# Antibody Fv substitutions against a glutaredoxin domain-containing protein

Target, a glutaredoxin domain-containing protein from Acidobacteriota: MTDGGVYEVALVIYTKPGCPYCQQARDYYNSKGISFIDRDAQTSKEFRAEMFKYSDGDPTVPCIVQNGKFVQSGWGDPLRG

Starting Fv, numbered sequentially along each chain: VH: QVQLQESGPGLVKPSETLSLTCTVSGFSKESSLWHWVRQAPGKGLEWLGVIRSSGRTRYNTPFTSRLTISVDTSKNQFSLKLSSVTAADTAVYYCARNENYVILHWGQGTLVTVSS VL: EIVLTQSPDFQSVTPKEKVTITCRASQSIDGALHWYQQKPDQSPKLLIKHDDELASGIPSRFSGSGSGTDFTLTINSLEAEDAATYYCQQYDSYPFTFGQGTKLEIK

Computed backbone of the complex, before any changes:
Amino acid sequence: MTDGGVYEVALVIYTKPGCPYCQQARDYYNSKGISFIDRDAQTSKEFRAEMFKYSDGDPTVPCIVQNGKFVQSGWGDPLRG
Amino acid sequence: QVQLQESGPGLVKPSETLSLTCTVSGFSKESSLWHWVRQAPGKGLEWLGVIRSSGRTRYNTPFTSRLTISVDTSKNQFSLKLSSVTAADTAVYYCARNENYVILHWGQGTLVTVSS
Amino acid sequence: EIVLTQSPDFQSVTPKEKVTITCRASQSIDGALHWYQQKPDQSPKLLIKHDDELASGIPSRFSGSGSGTDFTLTINSLEAEDAATYYCQQYDSYPFTFGQGTKLEIK
């Protein structure tokens, strides 16, 4: 029962457990009502490889991808992670 | 095709600032990671830090107080400054670039000697 | 900081022998380890990426294996041109770190 063809989520956040900047990113998007997919790049080699392809090897989390395009590695101003 | 070339003085006096430039041909993407790595004579490789083309940096912990990595996009150059040098900073310095999320392209290296 | 400890530091080996070099990480780095070869007076050259993936143009006698904290570079049937220093490098987290190196000499 998922007739909620609202709109397809195109925002992906690659994260690691215990990452405070990852939580700040989630809180921001949640506060804006923006849906996202959270992918654990610490425990999944597949998601880690995906993250690295977007970030060109930058291990900084959160790694944010919008519509299949790299946005940033890190969160805040200046970016941290 | 990306090519990297280090340049700068080969001799630096103790307590002064070591300054190097990496000239990049074919530089085109802001998502690229550009590294400085050094190797003291007879020793192993030591990662110093990285800069993205946008200017964002990360430094190895021992160097955070002395190291500055910067980028000049108008000249396609990345620079390293290491202040308050001693003989322990004598090394071959490499600039290097990621491709397909691995450090693939290395400059030829330039020896910097710290000596009176 | 993730410390990489290689073993051995140095090895003198006969051509055509199998050589095994190990790299132990101070914490798990699954999928985030590279191996480099450096010949005298040359820049490092990538051999193995992502633990076990052979880099382009590298002879098939080189292979990588391992996971977690324990990684191995293997050279099957060593050749004279393989005399070099070998480094492992992790890219799991900043700061990036290298192992201390393993020097191979051919006898």
């Amino acid at each position: 029962m998922t007739d909620g063809g609202v709109y397809e989520v195109a925002l992906v956040i690659y994260t690691k457990p215990g990452c405070p900047y990852c939580q700040q990113a989630r809180d921001y998007y949640n506060s804006k009502g923006i849906s996202f997919i959270d992918r654990d790049a610490q425990t999944s080699k597949e998601f880690r490889a995906e993250m690295f392809k977007y970030s060109d090897g930058d291990p900084t989390v959160p790694c944010i991808v919008q519509n299949g395009k790299f946005v940033q590695s890190g969160w805040g101003d200046p970016l941290r992670g | 095709q990306v090519q990297l070339q280090e340049s700068g003085p080969g001799l630096v006096k103790p307590s002064e600032t070591l300054s190097l430039t990496c000239t990049v041909s074919g530089f085109s993407k802001e998502s690229s990671l550009w590294h400085w790595v050094r190797q003291a004579p007879g020793k192993g490789l030591e990662w110093l830090g990285v800069i993205r083309s946008s200017g964002r940096t990360r430094y190895n912990t021992p160097f955070t107080s002395r190291l500055t990595i910067s980028v000049d996009t108008s000249k396609n150059q990345f620079s390293l400054k290491l202040s308050s040098v001693t003989a322990a900073d004598t090394a071959v310095y490499y600039c290097a670039r990621n491709e397909n999320y691995v450090i693939l392209h290395w400059g030829q290296g330039t020896l910097v000697t710290v000596s009176s | 900081e993730i410390v990489l400890t290689q073993s051995p530091d140095f090895q003198s080996v006969t051509p055509k022998e199998k050589v095994t070099i190990t790299c132990r990480a101070s914490q798990s780095i699954d999928g985030a380890l590279h191996w480099y070869q450096q010949k005298p007076d040359q820049s490092p050259k990538l051999l193995i990426k992502h633990d076990d993936e052979l880099a382009s143009g590298i002879p098939s006698r080189f292979s990588g294996s391992g996971s977690g904290t324990d990684f191995t570079l293997t050279i099957n049937s060593l050749e004279a041109e393989d005399a070099a220093t070998y480094y492992c490098q992790q890219y799991d987290s900043y700061p990036f770190t290298f192992g201390q190196g393993t020097k191979l000499e051919i006898k």

All structures here, and all verdicts on whether a substitution strengthens, weakens or maintains binding, are computed rather than measured.

## CDR-H1 and CDR-H3

VH W34→L is predicted to be helpful, and the mutant becomes the working design. Neither side chain keeps contact with the target, so the effect is probably indirect. Next door, VH L33 trades its packing against target G57 for a backbone hydrogen bond to target D56.

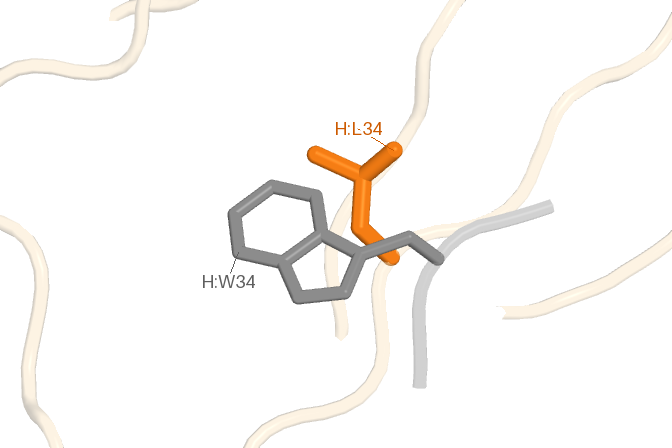
VH W34→L, with the old side chain in gray, the new one in orange and no target residue near enough to draw. Dashes in these pictures mark polar contacts in a single prediction; the discussion ignores those that don't recur across predictions.

VH N98→G scores far below the working design. The asparagine's hydrogen bond to the backbone of target D56 disappears and the pose shifts, with VH L33 and VH R52 also losing hydrogen bonds. Glycine may leave CDR-H3 too flexible to hold its place.

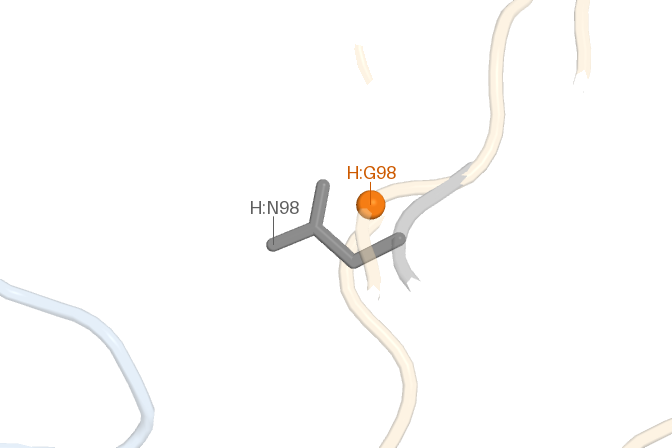
VH N98→G, with the old binder laid onto the new pose and no target residue in drawing range.

## CDR-L1 and CDR-H1

With VL A32→Q, predicted binding is reduced. Alanine has no lasting contact, whereas glutamine reaches target F52, and VL Y91 moves from that ring to target G57. A polar amide may be a poor replacement for an aromatic partner.

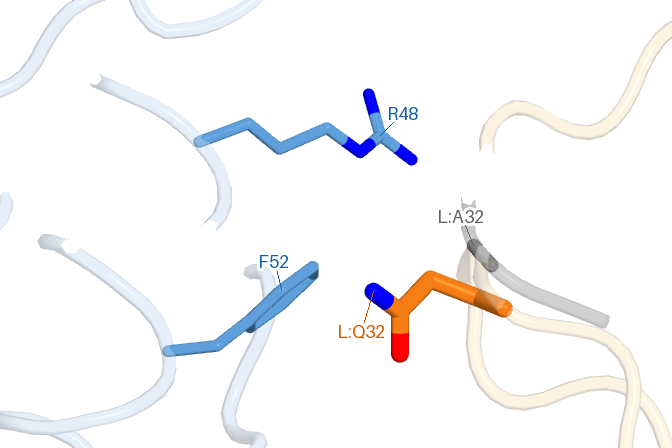
VL A32→Q beside target R48 and F52.

VH S31→T + VL A32→L is predicted to be harmful. The threonine, like the serine, only grazes target S55 and D56, while the leucine adds packing against target R48 and F52. These contacts do not explain the decline, and neither substitution can be singled out.

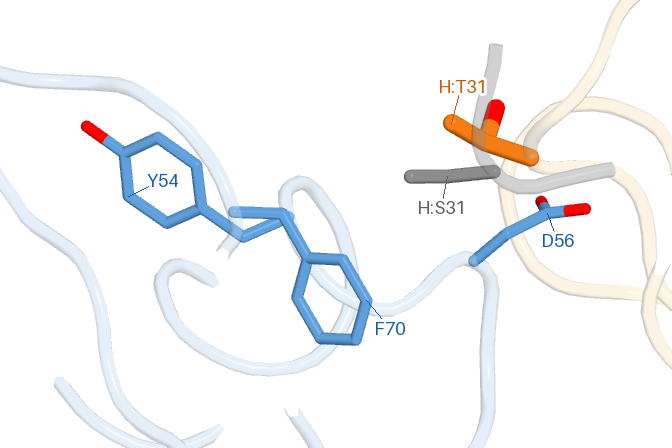
VH S31→T beside target Y54, D56 and F70.

## CDR-H3 with the VL loops

VH Y101→N + VL S93→W greatly reduces predicted binding. VH Y101 lies against target F52, K53 and D56 and hydrogen-bonds to the last through its backbone, while VL S93 merely brushes target P59. The mutant cannot be placed reliably, so its contacts are unknown, and either substitution could be responsible.

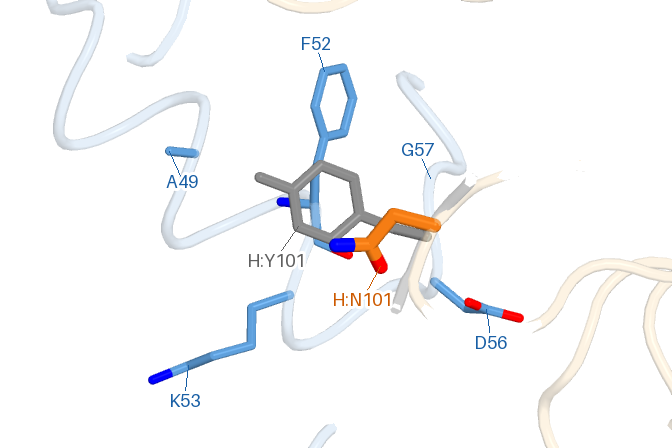
VH Y101→N near target F52, K53 and D56.

VH Y101→F + VL Y94→I scores far below the working design. Phenylalanine keeps the ring but drops the hydroxyl, and isoleucine replaces a ring that rests on target D58 and P59. No dependable pose emerges, and the two effects cannot be separated.

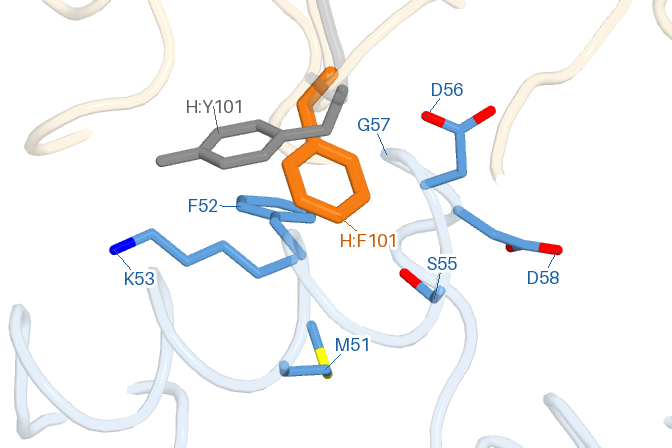
VH Y101→F laid onto the earlier design's pose, near target F52, K53 and D56.

VH Y101→R is predicted to be very harmful. The placement is again uncertain, but here a single substitution is responsible. A long, charged side chain plausibly suits the ring of target F52 and the positive charge of target K53 poorly.

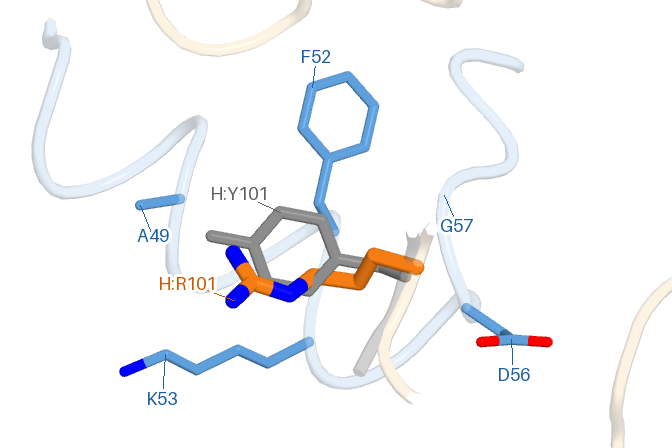
VH Y101→R near target F52, K53 and D56.

With VH Y101→P + VL I29→L, predicted binding is improved, and both enter the working design. Proline keeps the packing against target F52 and D56 but leaves K53, and VH V102 now meets target F52 too. The hydrogen bonds from VH positions 33, 98 and 101 to target D56 are lost, so a stiffer loop with more nonpolar contact may outweigh them. VL L29 lacks the isoleucine's faint contact with target R48.

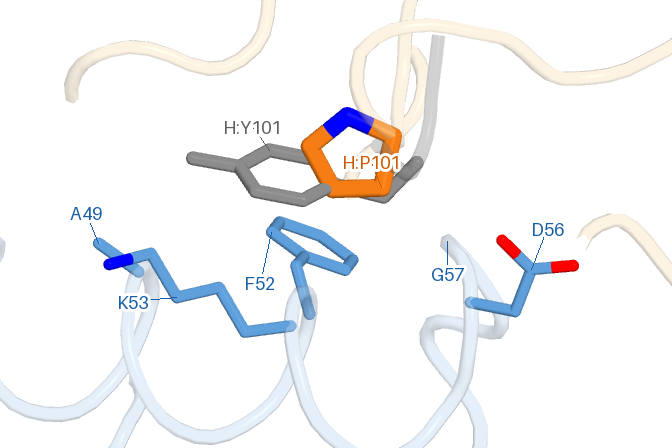
VH Y101→P near target F52, K53 and D56.

## CDR-L3 and CDR-L1 near target R48

VL D92→A is predicted to be harmless, but is not carried forward. The salt bridges to target K16 and R48 go, while the backbone hydrogen bond to target K16 stays. Those charge pairs seem to add little, perhaps because water competes for them.

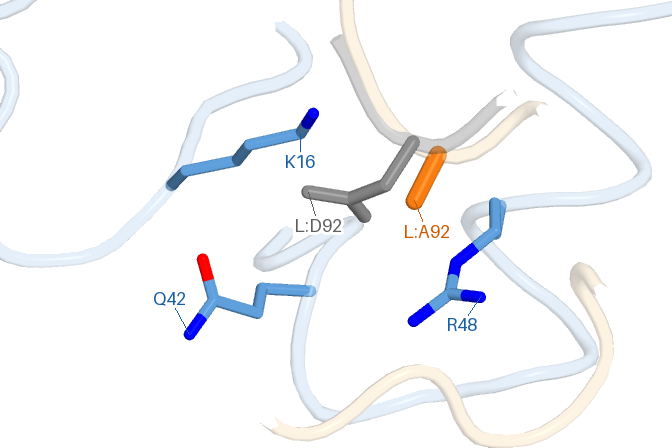
VL D92→A among target K16, Q42 and R48.

VL A32→I scores below the working design. Isoleucine only skims target R48 and F52, adding little over alanine, and packing is lost between VH L33 and target D58, VH R52 and target F70, and VH P101 and target D56. Branching close to the backbone may fit awkwardly here.

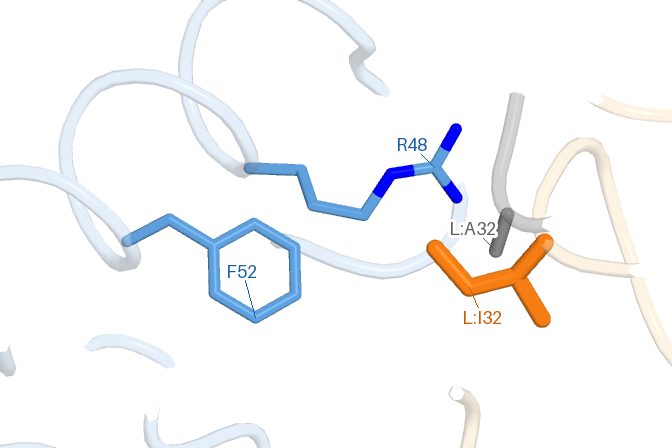
VL A32→I beside target R48 and F52.

VL D92→Y leaves predicted binding essentially unchanged, and the aspartate stays. Tyrosine leans on target R48, replacing the salt bridges and the backbone hydrogen bond to target K16. Negative charge again looks dispensable at this position.

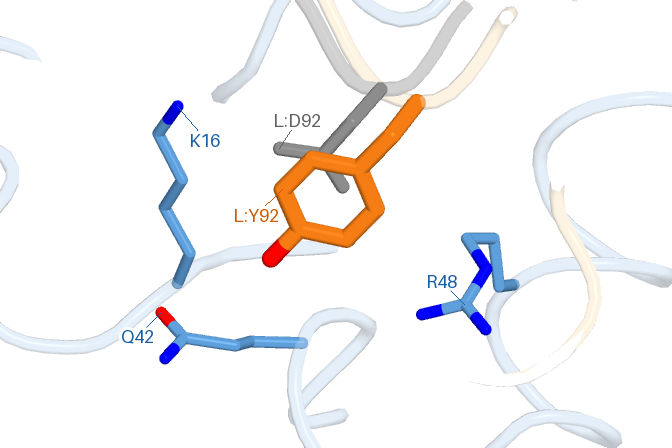
VL D92→Y among target K16, Q42 and R48.

## Around target F52 and the D56–P59 loop

VH L33→Y + VL S93→L is predicted to be strongly harmful. In the working design, VH L33 sits against target G57 and D58, and VL S93 hardly reaches target P59. Tyrosine could be too bulky for that loop, but without a trustworthy pose or separate mutants, the cause remains open.

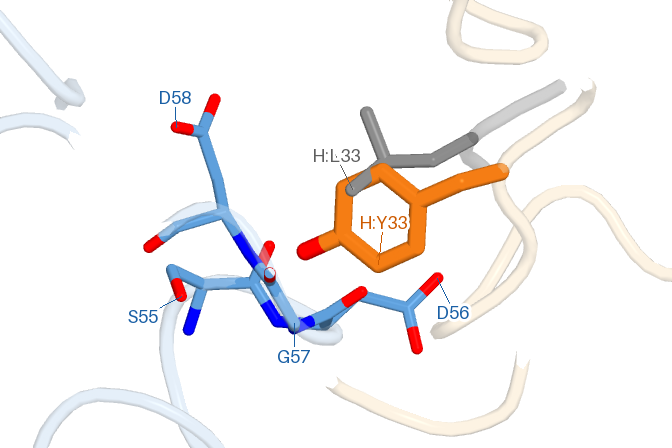
VH L33→Y laid onto the earlier design's pose, beside target S55, D56, G57 and D58.

The reversion VH P101→Y scores far below the working design. Tyrosine regains target K53, and the hydrogen bonds from VH positions 98 and 101 to target D56 return. However, VH V102 leaves target F52, and VL D92 loses its salt bridge to target K16. Since VL L29 is still present, this points to proline as the source of the earlier gain, possibly through loop shape.

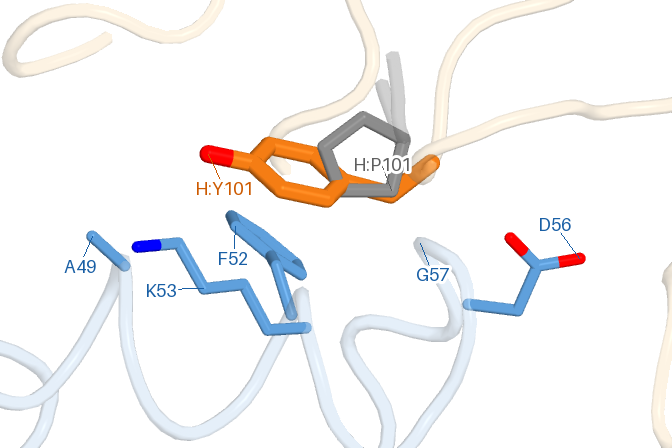
VH P101→Y near target F52, K53 and D56.

Predicted binding is sharply reduced by VL Y91→R. Tyrosine presses against target F52, whereas arginine only brushes it and the adjoining loop, and VH V102 loses that ring as well. New VH hydrogen bonds to target D56 and T60 do not compensate, which suggests that nonpolar cover for target F52 matters more.

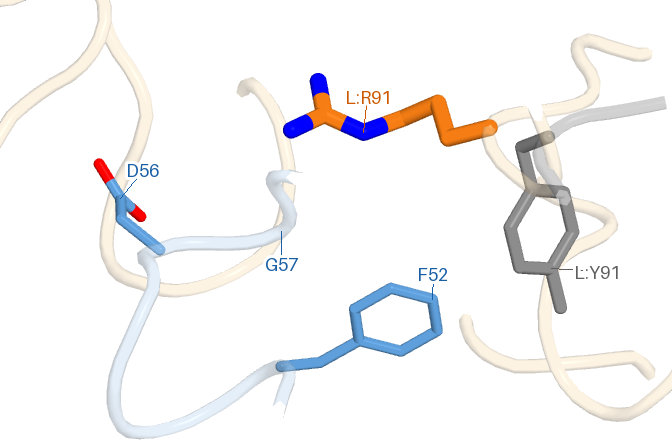
VL Y91→R beside target F52, D56 and G57.

## CDR-L1 along the target helix

VL D30→N scores about level with the working design and is not kept. Aspartate forms a salt bridge with target K45 and a backbone hydrogen bond to target R48. Asparagine gives these up, but still lies against target K45 and hydrogen-bonds to the backbone of target Q42, apparently an even trade.

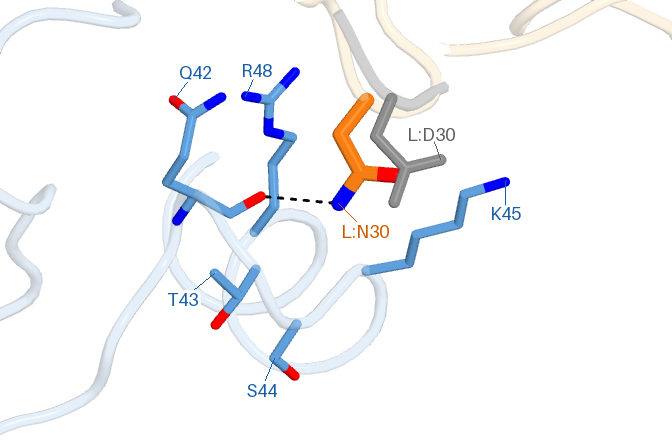
VL D30→N beside target Q42, K45 and R48.

VL A32→L scores above the working design and is adopted. Leucine settles against target R48 and F52, where alanine has no steady contact. It is nonpolar, unlike glutamine, and branches farther out than isoleucine, which may explain the fit. Its earlier poor showing could reflect either the accompanying VH S31→T or a background that still has VH Y101 and VL I29.

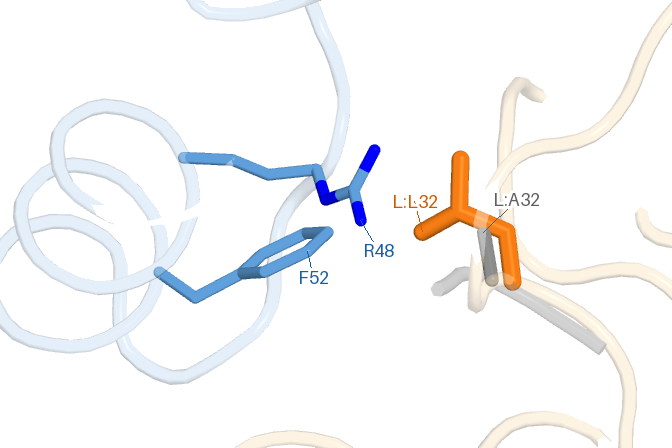
VL A32→L beside target R48 and F52.

## CDR-H1 against the target loop

VH L33→N is predicted to be very harmful. Leucine's packing against target G57 and D58 gives way to contact with target D56, including a hydrogen bond to its backbone. The pose shifts, and VH R52 loses target S55 and F70. The amide may draw the loop into a less favorable alignment.

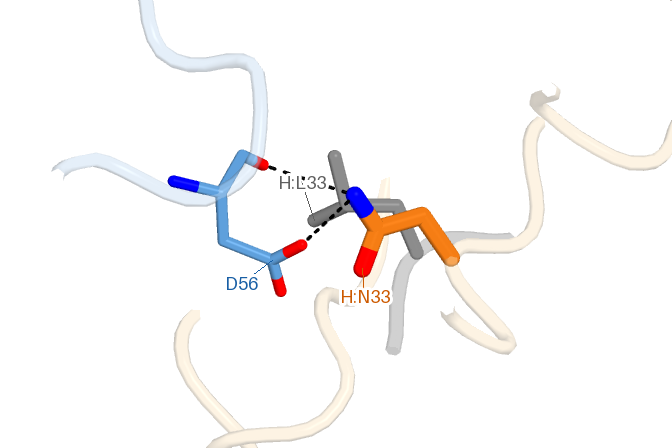
VH L33→N beside target D56, with the old binder laid onto the new pose.

## The whole interface

The best design carries VH W34→L + VH Y101→P + VL I29→L + VL A32→L. Its predicted binding is greatly improved over the start, and its interface is modelled with confidence.

Final Fv: VH: QVQLQESGPGLVKPSETLSLTCTVSGFSKESSLLHWVRQAPGKGLEWLGVIRSSGRTRYNTPFTSRLTISVDTSKNQFSLKLSSVTAADTAVYYCARNENPVILHWGQGTLVTVSS VL: EIVLTQSPDFQSVTPKEKVTITCRASQSLDGLLHWYQQKPDQSPKLLIKHDDELASGIPSRFSGSGSGTDFTLTINSLEAEDAATYYCQQYDSYPFTFGQGTKLEIK

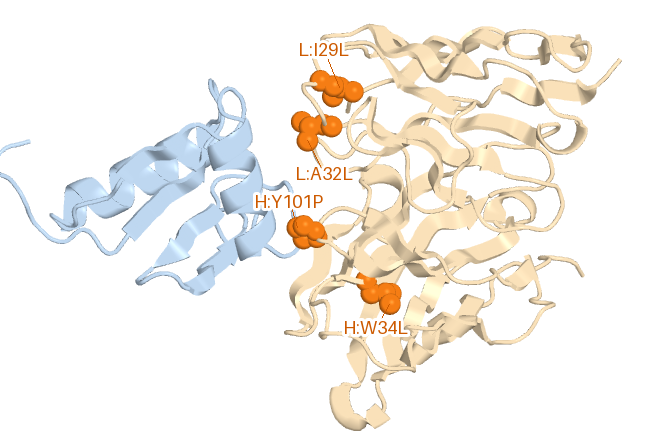
The final complex, with the target in pale blue, the binder in pale orange and side chains that differ from the start as orange spheres.

The predictions favor nonpolar packing around target F52, supplied by VH P101, VH V102, VL Y91 and VL L32. Proline is preferred at VH 101 even at the cost of hydrogen bonds, and with it in place, leucine is preferred at VL 32. Away from direct contact, leucine is favored over tryptophan at VH 34.

Against target G57 and D58, the predictions favor keeping leucine at VH 33. Nearby, VH S32 hydrogen-bonds to target D56, VH R52 pairs with target D58, and VL Y94 and VL F96 cover target P59, though none of these is tested alone. The acidic side chains at VL 30 and VL 92 each appear replaceable.

The predictions argue against arginine at VH 101 or VL 91, glycine at VH 98, asparagine at VH 33, and glutamine or isoleucine at VL 32. More broadly, they disfavor gaining hydrogen bonds at the expense of packing against target F52 and the loop that follows it.